# Reading a nanobody interface with fruit fly CG4646

The target is UPF0587 protein CG4646 from Drosophila melanogaster: MVRVGLQISATLENVDKLETSHPDYSFFLKLKCSNCGEQSDKWHDITESERVQQDSRNAAGFNFFMKCKMCSRENSIDIVDKSNAPYTADDSGAFKTIVVFECRGAEPVEFSPRVGWRVSSAENGQQFEEVDLSEDDWVEYDQKNNNSVGIYEFASKFIKLKK

The starting binder is a nanobody: AVQLQASGGGFVQPGGSLRLSCAASGFTSSIRIMGWFRQAPGKEREFVSAIFWKIGKTYYADSVKGRFTISRDNSKNTVYLQMNSLRAEDTATYYCARGDKGSLLGDFISGYADVWGQGTQVTVSS

Here is the predicted structure of the unmutated complex.
Amino acid sequence: MVRVGLQISATLENVDKLETSHPDYSFFLKLKCSNCGEQSDKWHDITESERVQQDSRNAAGFNFFMKCKMCSRENSIDIVDKSNAPYTADDSGAFKTIVVFECRGAEPVEFSPRVGWRVSSAENGQQFEEVDLSEDDWVEYDQKNNNSVGIYEFASKFIKLKK
Amino acid sequence: AVQLQASGGGFVQPGGSLRLSCAASGFTSSIRIMGWFRQAPGKEREFVSAIFWKIGKTYYADSVKGRFTISRDNSKNTVYLQMNSLRAEDTATYYCARGDKGSLLGDFISGYADVWGQGTQVTVSS
């Protein structure tokens, strides 16, 4: 099994924290079978609070399970407990790991951020829920602090982690 | 280089309407924000309205909310300002401005734009 970090980067304007609405946020991933290389254009949603049982010996189940269409390899993904981390003002402009996946056979290759982000404005400002990053930019007005709030040039990548 | 050409100003009676246009030419792929500022004689230039080019989000100064509408036509690289219910206090030279991909909304609203157009005069008088 392999641990894979999802890293994000963005330029932040008056943002203290950017984070997923864990444990209910759905990570939309494109996956590749590490056994045969089979990859489809389908987006798979993986949600920390949802589990699929495949085998009664694994009572907790997996956050994601699939059987490869090409080679029949059984693939699973779990979100590593307590691996969620916010992207903060100090991170602005740099890649930071915000969640870790434990992968058995599946290899994530692409992430779609979509909706479901939480944004906390700087200086104890307004909180924003259900923030949509589908266009890689997001802007709003913080009525509490009477200033602008922005997330620009959102990007993501995956990094293999050593145990 | 990006060039901005503003047009549509004129003379109008109070309660009337005008529509300003600002066409961008040159290397326009770097536009993040377009907007309008205005300056009355003897006053500081002030923010009027802005639109994010990619996502279409709009912002207005409090003094024009509900009366002015900013819009864009990405195929023509043009931004518009529809000004309704005009008042004498709206008399000013109106400038369009651009923020490139490095521009933050807060900086743009404060007047830190990288390209400015020529002014177009709007005069509201009986």

The site is an acidic patch of strands and loops. The target's Glu13, Glu135, Asp136, Asp137, Glu140 and Glu153 supply negative charge, while its Val139, Tyr141 and Tyr152 offer nonpolar surface. Numbering is sequential along each chain and follows no antibody scheme. All structures and outcomes here are computed predictions, untested by experiment.

## CDR3 and CDR2 along the target's strands

In CDR3, the binder's Leu105 rests on target Val139 and Ser148, and its backbone hydrogen-bonds to Tyr152. Is the p.Leu105Phe variant a stronger binder than the start?

Yes, it is predicted to be stronger and becomes the running best. Phe105 keeps Val139, reaches Tyr141 and adds a backbone bond to target Glu13. The larger ring probably fills this spot better.

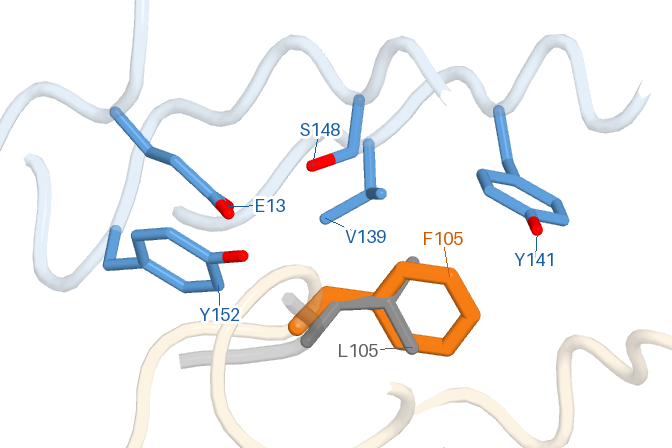
The p.Leu105Phe edit, old side chain gray and new orange, with target Glu13, Val139, Tyr141 and Tyr152 in blue. Throughout, dashed lines are the polar contacts of just the one model drawn; a bond that most other predictions lack is treated as absent in the text.

CDR2's Lys54 forms a salt bridge with target Asp136. Where does p.Lys54Arg belong: stronger binder, weaker binder or no change?

No real change is predicted, so lysine stays. Arginine makes the same bridge, suggesting that either positive side chain serves.

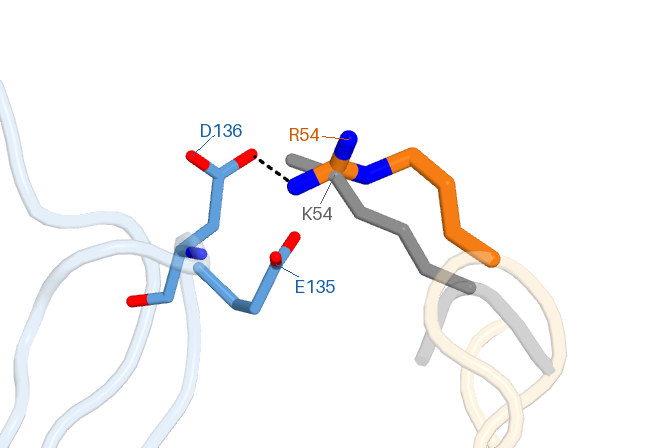
The p.Lys54Arg edit beside target Glu135 and Asp136.

CDR3's Ile109 lies against target Tyr141. What does p.Ile109Met do to binding?

Modelled binding holds steady, and the edit is set aside. Methionine offers the same ring a similar nonpolar contact.

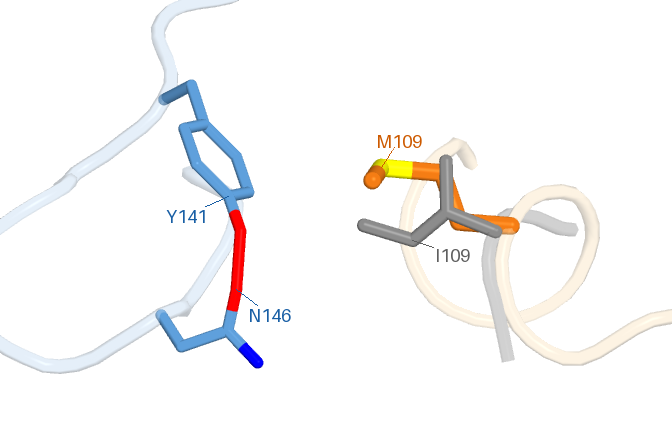
The p.Ile109Met edit with target Tyr141 and Asn146.

CDR2's Tyr59 hydrogen-bonds to the backbone of target Val139 and leans on Tyr141. In CDR3, Asp107 grazes target Glu13 and Ile109 meets Tyr141. What happens with p.Tyr59Phe + p.Asp107Gln + p.Ile109Met?

Predicted binding increases greatly, and all three edits join the running best. Phe59 lies across target Val139, Glu140 and Tyr141, while Gln107 and Met109 make only glancing contact. Losing the hydroxyl may let the ring settle better, though this trial alone cannot assign credit.

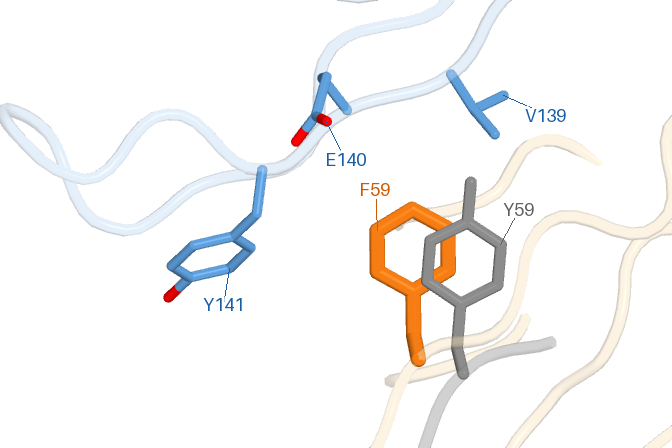
The p.Tyr59Phe edit with target Val139, Glu140 and Tyr141.

The binder's Lys54 now touches target Glu135 and Asp137, Phe105 engages target Glu13, Ser148 and Tyr152, and Met109 brushes Tyr141 and Ser148. Does p.Lys54Asn + p.Phe105His + p.Met109Leu bind more strongly than the running best?

No, it is predicted to be far weaker and is dropped. No reliable bound arrangement emerges, so contacts cannot explain the loss.

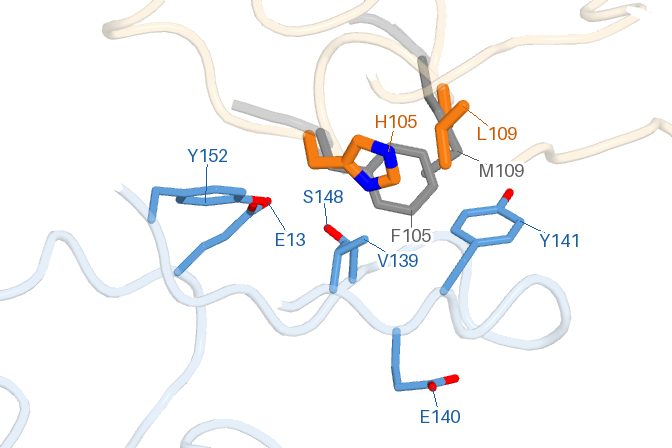
The p.Phe105His + p.Met109Leu edits with target Glu13, Val139, Tyr141, Ser148 and Tyr152.

The binder's Phe59 covers target Val139, Glu140 and Tyr141. Would you class p.Phe59Lys as stronger, weaker or unchanged?

It is far weaker in the model, so phenylalanine stays. Lysine retains only Tyr141. Even on an acidic target, positive charge apparently cannot replace this ring's broad contact.

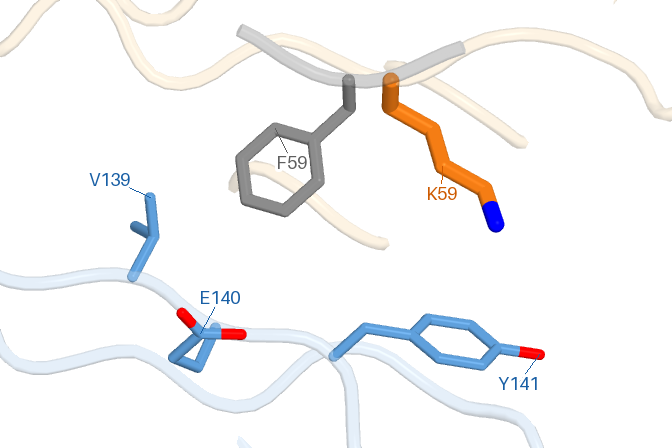
The p.Phe59Lys edit with target Val139, Glu140 and Tyr141.

## Around the target's Glu153

CDR1's Arg32 rests on target Tyr152 and forms a salt bridge with Glu153. What does p.Arg32Leu do to binding?

It sharply weakens predicted binding and is discarded. Leucine still touches Tyr152 but cannot pair with Glu153, which points to the salt bridge as the important loss.

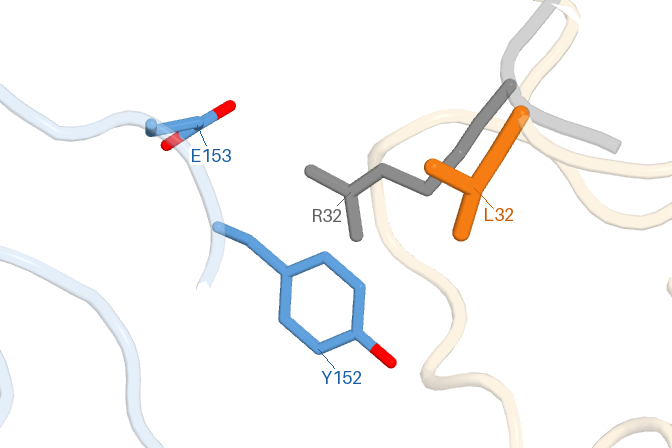
The p.Arg32Leu edit beside target Tyr152 and Glu153.

CDR3's Lys101 only skims target Glu153. If p.Lys101Tyr is introduced, what happens?

Computed binding decreases, and lysine stays. Tyrosine skims Glu153 too, so direct contact explains little. Lysine may contribute longer-range attraction to the acidic surface.

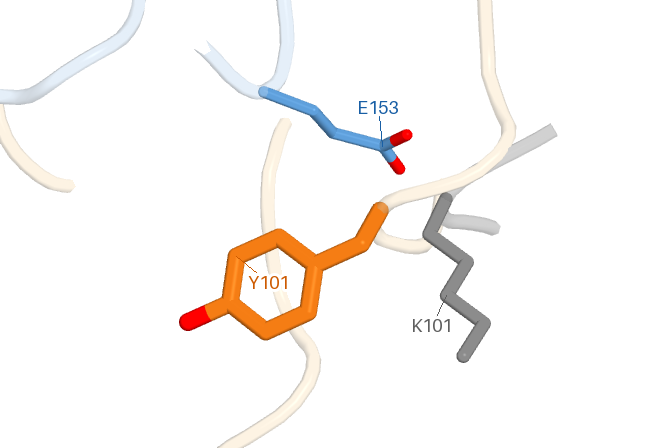
The p.Lys101Tyr edit near target Glu153.

## The acidic loop and the surface by Glu13

The binder's Lys54 touches target Glu135 and Asp137, and its Lys57 meets Val139 and pairs with Glu140. Its Gly106 makes backbone bonds to target Glu13 and Ser148. Is p.Lys54Tyr + p.Lys57Val + p.Gly106Thr stronger than the running best?

No, the prediction is far weaker, and none is kept. Tyr54 finds no lasting contact, Val57 loses the salt bridge, and Thr106 bonds to Glu13 but not Ser148. Neighboring Phe105 loses its backbone bonds. Lost charge and a disturbed CDR3 could both contribute.

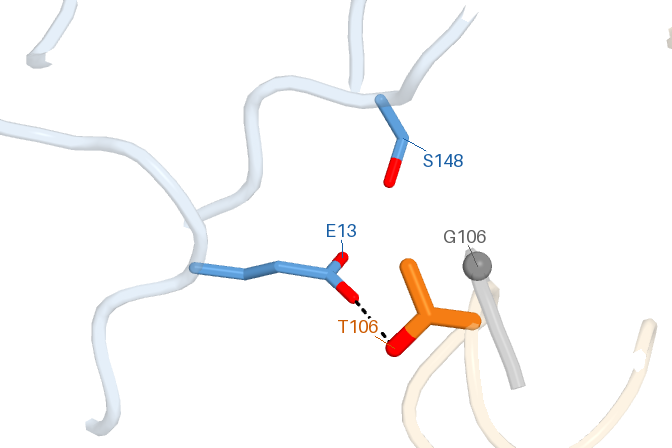
The p.Gly106Thr edit with target Glu13 and Ser148.

The binder's Leu104 sits against target Glu13 and Tyr152, Lys54 against Glu135 and Asp137, and Phe59 along Val139 to Tyr141. Which bin fits p.Lys54Arg + p.Phe59Tyr + p.Leu104Ala: stronger, weaker or no change?

This is a much weaker predicted binder and is dropped. Arg54 forms salt bridges to target Asp136 and Asp137, but Tyr59 keeps only Tyr141 and Ala104 scarcely reaches Glu13. The binder's Arg32 also loses its bridge. The new charge pairs seem unable to offset these losses.

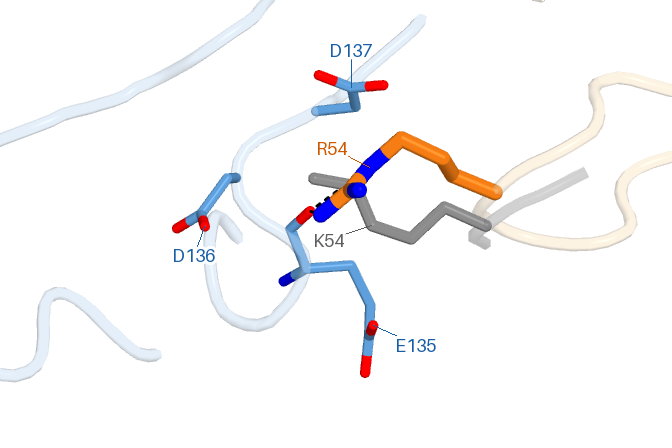
The p.Lys54Arg edit with target Glu135, Asp136 and Asp137.

The binder's Phe59 spans target Val139 to Tyr141, Lys101 grazes Glu153, and the Phe105 ring meets Ser148. What does p.Phe59Arg + p.Lys101His + p.Phe105Leu do?

It greatly weakens modelled binding, leaving the running best in place. Arg59 bonds to the backbone of target Glu140 but leaves Val139, His101 bonds to Glu153, and Leu105 touches Val139. Removing both phenyl rings plausibly costs more than the new hydrogen bonds return.

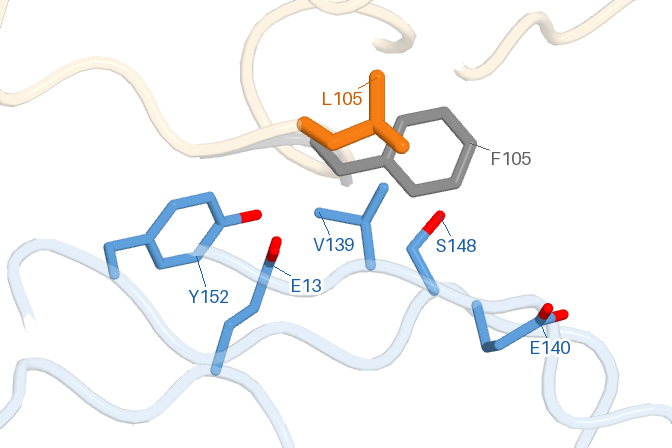
The p.Phe105Leu edit with target Glu13, Val139, Ser148 and Tyr152.

CDR3's Leu104 contacts target Glu13 and Tyr152. What happens if p.Leu104Val is the only edit?

Predicted binding decreases, so leucine stays. Valine touches the same partners, leaving the cause unclear. Its shorter side chain may fit them less snugly.

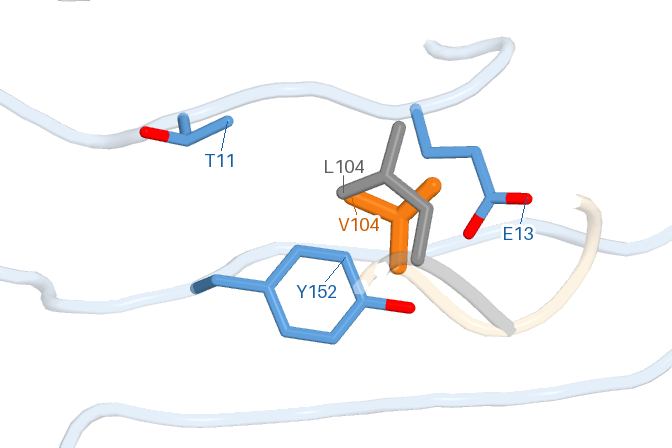
The p.Leu104Val edit with target Thr11, Glu13 and Tyr152.

## In and around the target's tyrosine patch

CDR2's Phe59 lies on target Val139, Glu140 and Tyr141. Is p.Phe59Tyr alone stronger than the running best?

No, it is computed to be far weaker and is rejected. Tyrosine only brushes those residues, perhaps because its hydroxyl shifts the ring or is costly to bury. This reversal suggests that Phe59 supplies much of the earlier combined gain.

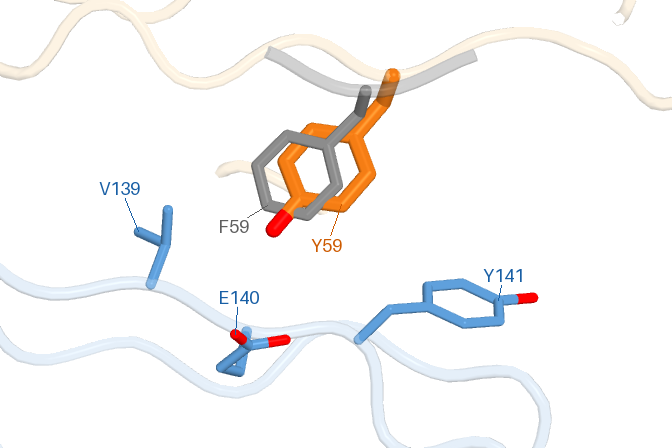
The p.Phe59Tyr edit with target Val139, Glu140 and Tyr141.

CDR1's Arg32 holds target Tyr152 and Glu153. Does p.Arg32Val sort as stronger, weaker or unchanged?

It is far weaker by prediction, and arginine stays. Valine makes no stable contact, apparently lacking both the reach and the charge.

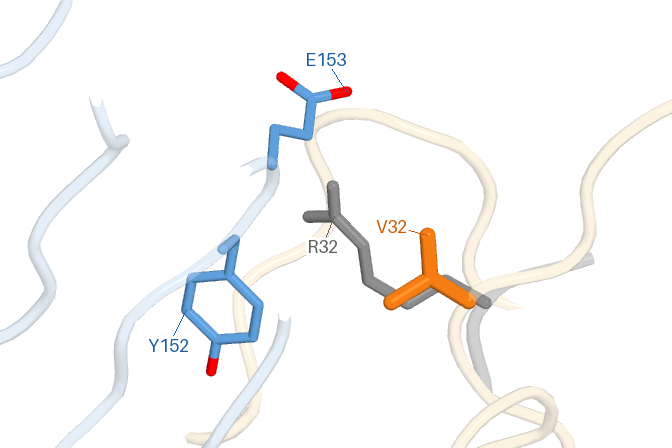
The p.Arg32Val edit with target Tyr152 and Glu153.

CDR3's Phe105 touches target Ser148 and makes backbone bonds to Glu13 and Tyr152. What does p.Phe105Leu do by itself?

It weakens predicted binding and is not kept. Leucine preserves those contacts and adds target Val139, so the partners alone do not explain the result. It does agree with the first trial's preference for the ring.

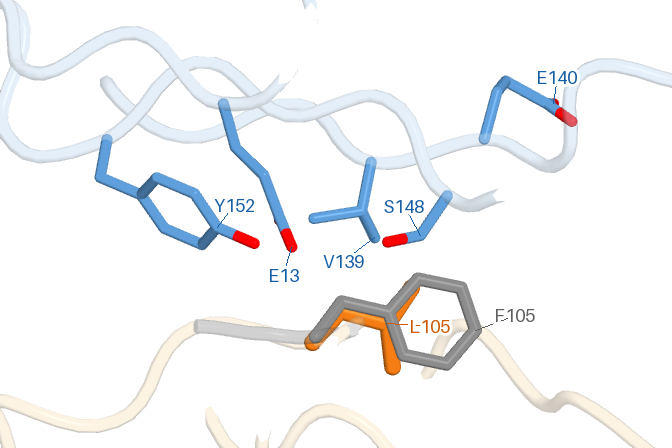
The p.Phe105Leu edit beside target Glu13, Val139, Ser148 and Tyr152.

CDR3's Ser103 has no lasting contact with the target. If p.Ser103Val goes in, what happens to binding?

Predicted binding increases slightly, making this the running best. Valine has no steady partner either. It might influence the loop's shape, but the contacts offer no explanation.

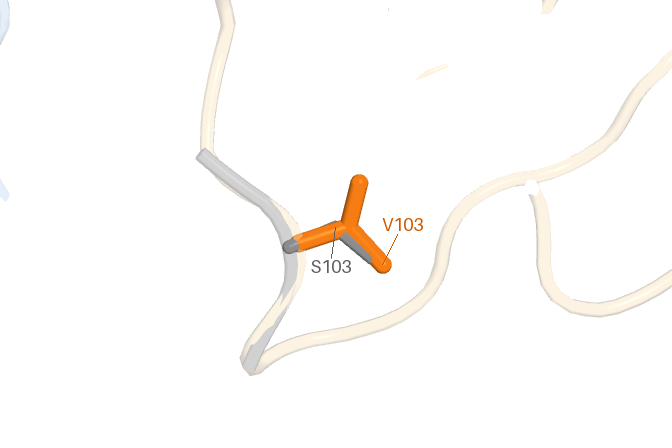
The p.Ser103Val edit, with no target residue near enough to draw.

The binder's Phe59 covers target Val139 to Tyr141, and Phe105 engages Glu13, Ser148 and Tyr152. CDR3's Tyr112 has no steady target partner. Is p.Phe59Tyr + p.Phe105Leu + p.Tyr112Ala a stronger binder?

No, it is modelled as far weaker and is dropped. Tyr59 keeps only Tyr141, Leu105 loses the Glu13 bond, and Ala112 remains unengaged. The first two edits are each unfavorable alone, so the effect of Ala112 is unknown.

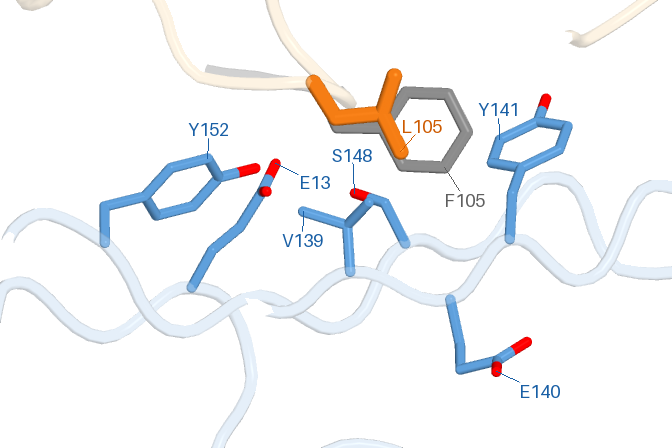
The p.Phe105Leu edit with target Glu13, Val139, Tyr141, Ser148 and Tyr152.

With Val103 in the binder, Phe59 still spans target Val139 to Tyr141. Where does p.Phe59Tyr fall now: stronger, weaker or no change?

It is again predicted to be far weaker, so phenylalanine stays. Tyrosine meets Val139 and Tyr141 but misses Glu140, consistent with a hydroxyl that suits this surface poorly.

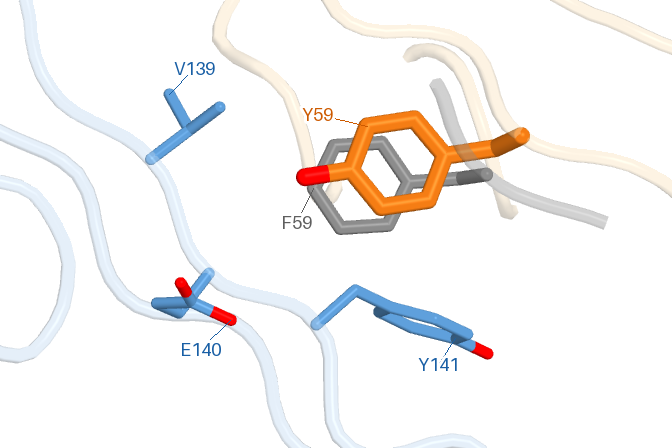
The p.Phe59Tyr edit beside target Val139, Glu140 and Tyr141.

The binder's Arg32 holds target Tyr152 and Glu153, Leu104 rests on Glu13 and Tyr152, and Gly106 bonds to Glu13 and Ser148. What does p.Arg32Phe + p.Leu104Lys + p.Gly106Lys do?

It severely weakens predicted binding and is discarded. The binder cannot be placed with confidence. A lost salt bridge, poorer nonpolar contact and crowding at the glycine are all possible causes.

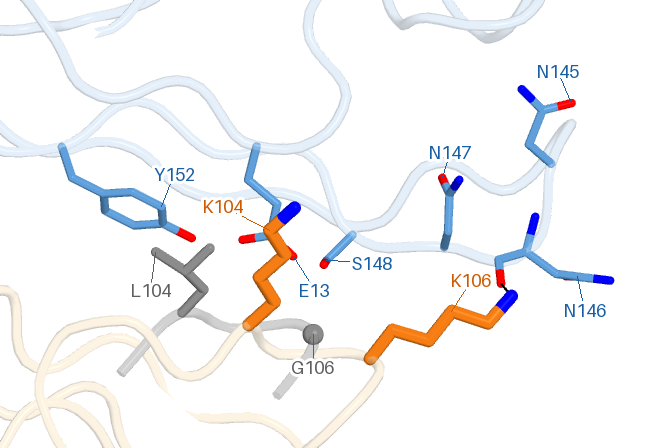
The p.Leu104Lys + p.Gly106Lys edits with target Glu13, Asn145 to Ser148, and Tyr152.

## The whole interface

The overall best design is: AVQLQASGGGFVQPGGSLRLSCAASGFTSSIRIMGWFRQAPGKEREFVSAIFWKIGKTFYADSVKGRFTISRDNSKNTVYLQMNSLRAEDTATYYCARGDKGVLFGQFMSGYADVWGQGTQVTVSS

It carries p.Tyr59Phe + p.Ser103Val + p.Leu105Phe + p.Asp107Gln + p.Ile109Met. It is predicted to bind far better than the start, with a confidently modelled interface.

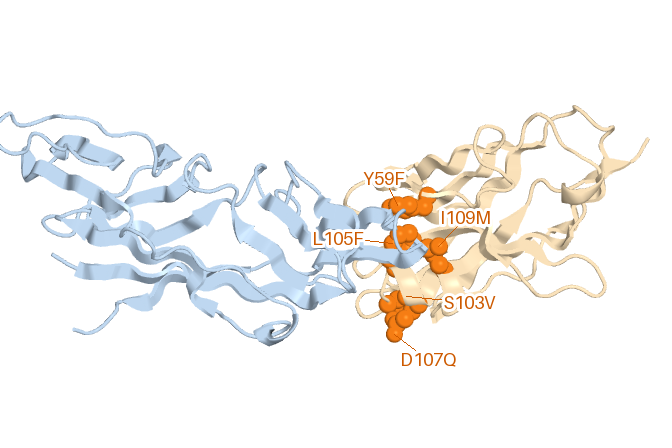
The final complex, target pale blue and binder pale orange, with side chains that differ from the start as orange spheres.

The predictions favor nonpolar contacts on the target's strands, flanked by positive charge. On the binder, that means phenylalanine at 59 over target Val139 to Tyr141, leucine at 104 against target Glu13 and Tyr152, and phenylalanine at 105. Arginine at 32 reaches both target Tyr152 and Glu153.

The binder's position 54 accepts lysine or arginine, and 101 prefers lysine to tyrosine. Its Lys57 salt bridge and Gly106 backbone bonds look worth keeping, though neither residue is edited alone. Val103 brings a slight predicted gain, while Gln107 and Met109 have no demonstrated benefit of their own.

The predictions disfavor tyrosine or lysine at 59, smaller side chains at 104 and 105, and nonpolar replacements at 32. Although the site is acidic, they give no support to adding charge or hydrogen bonds at the expense of its nonpolar contacts.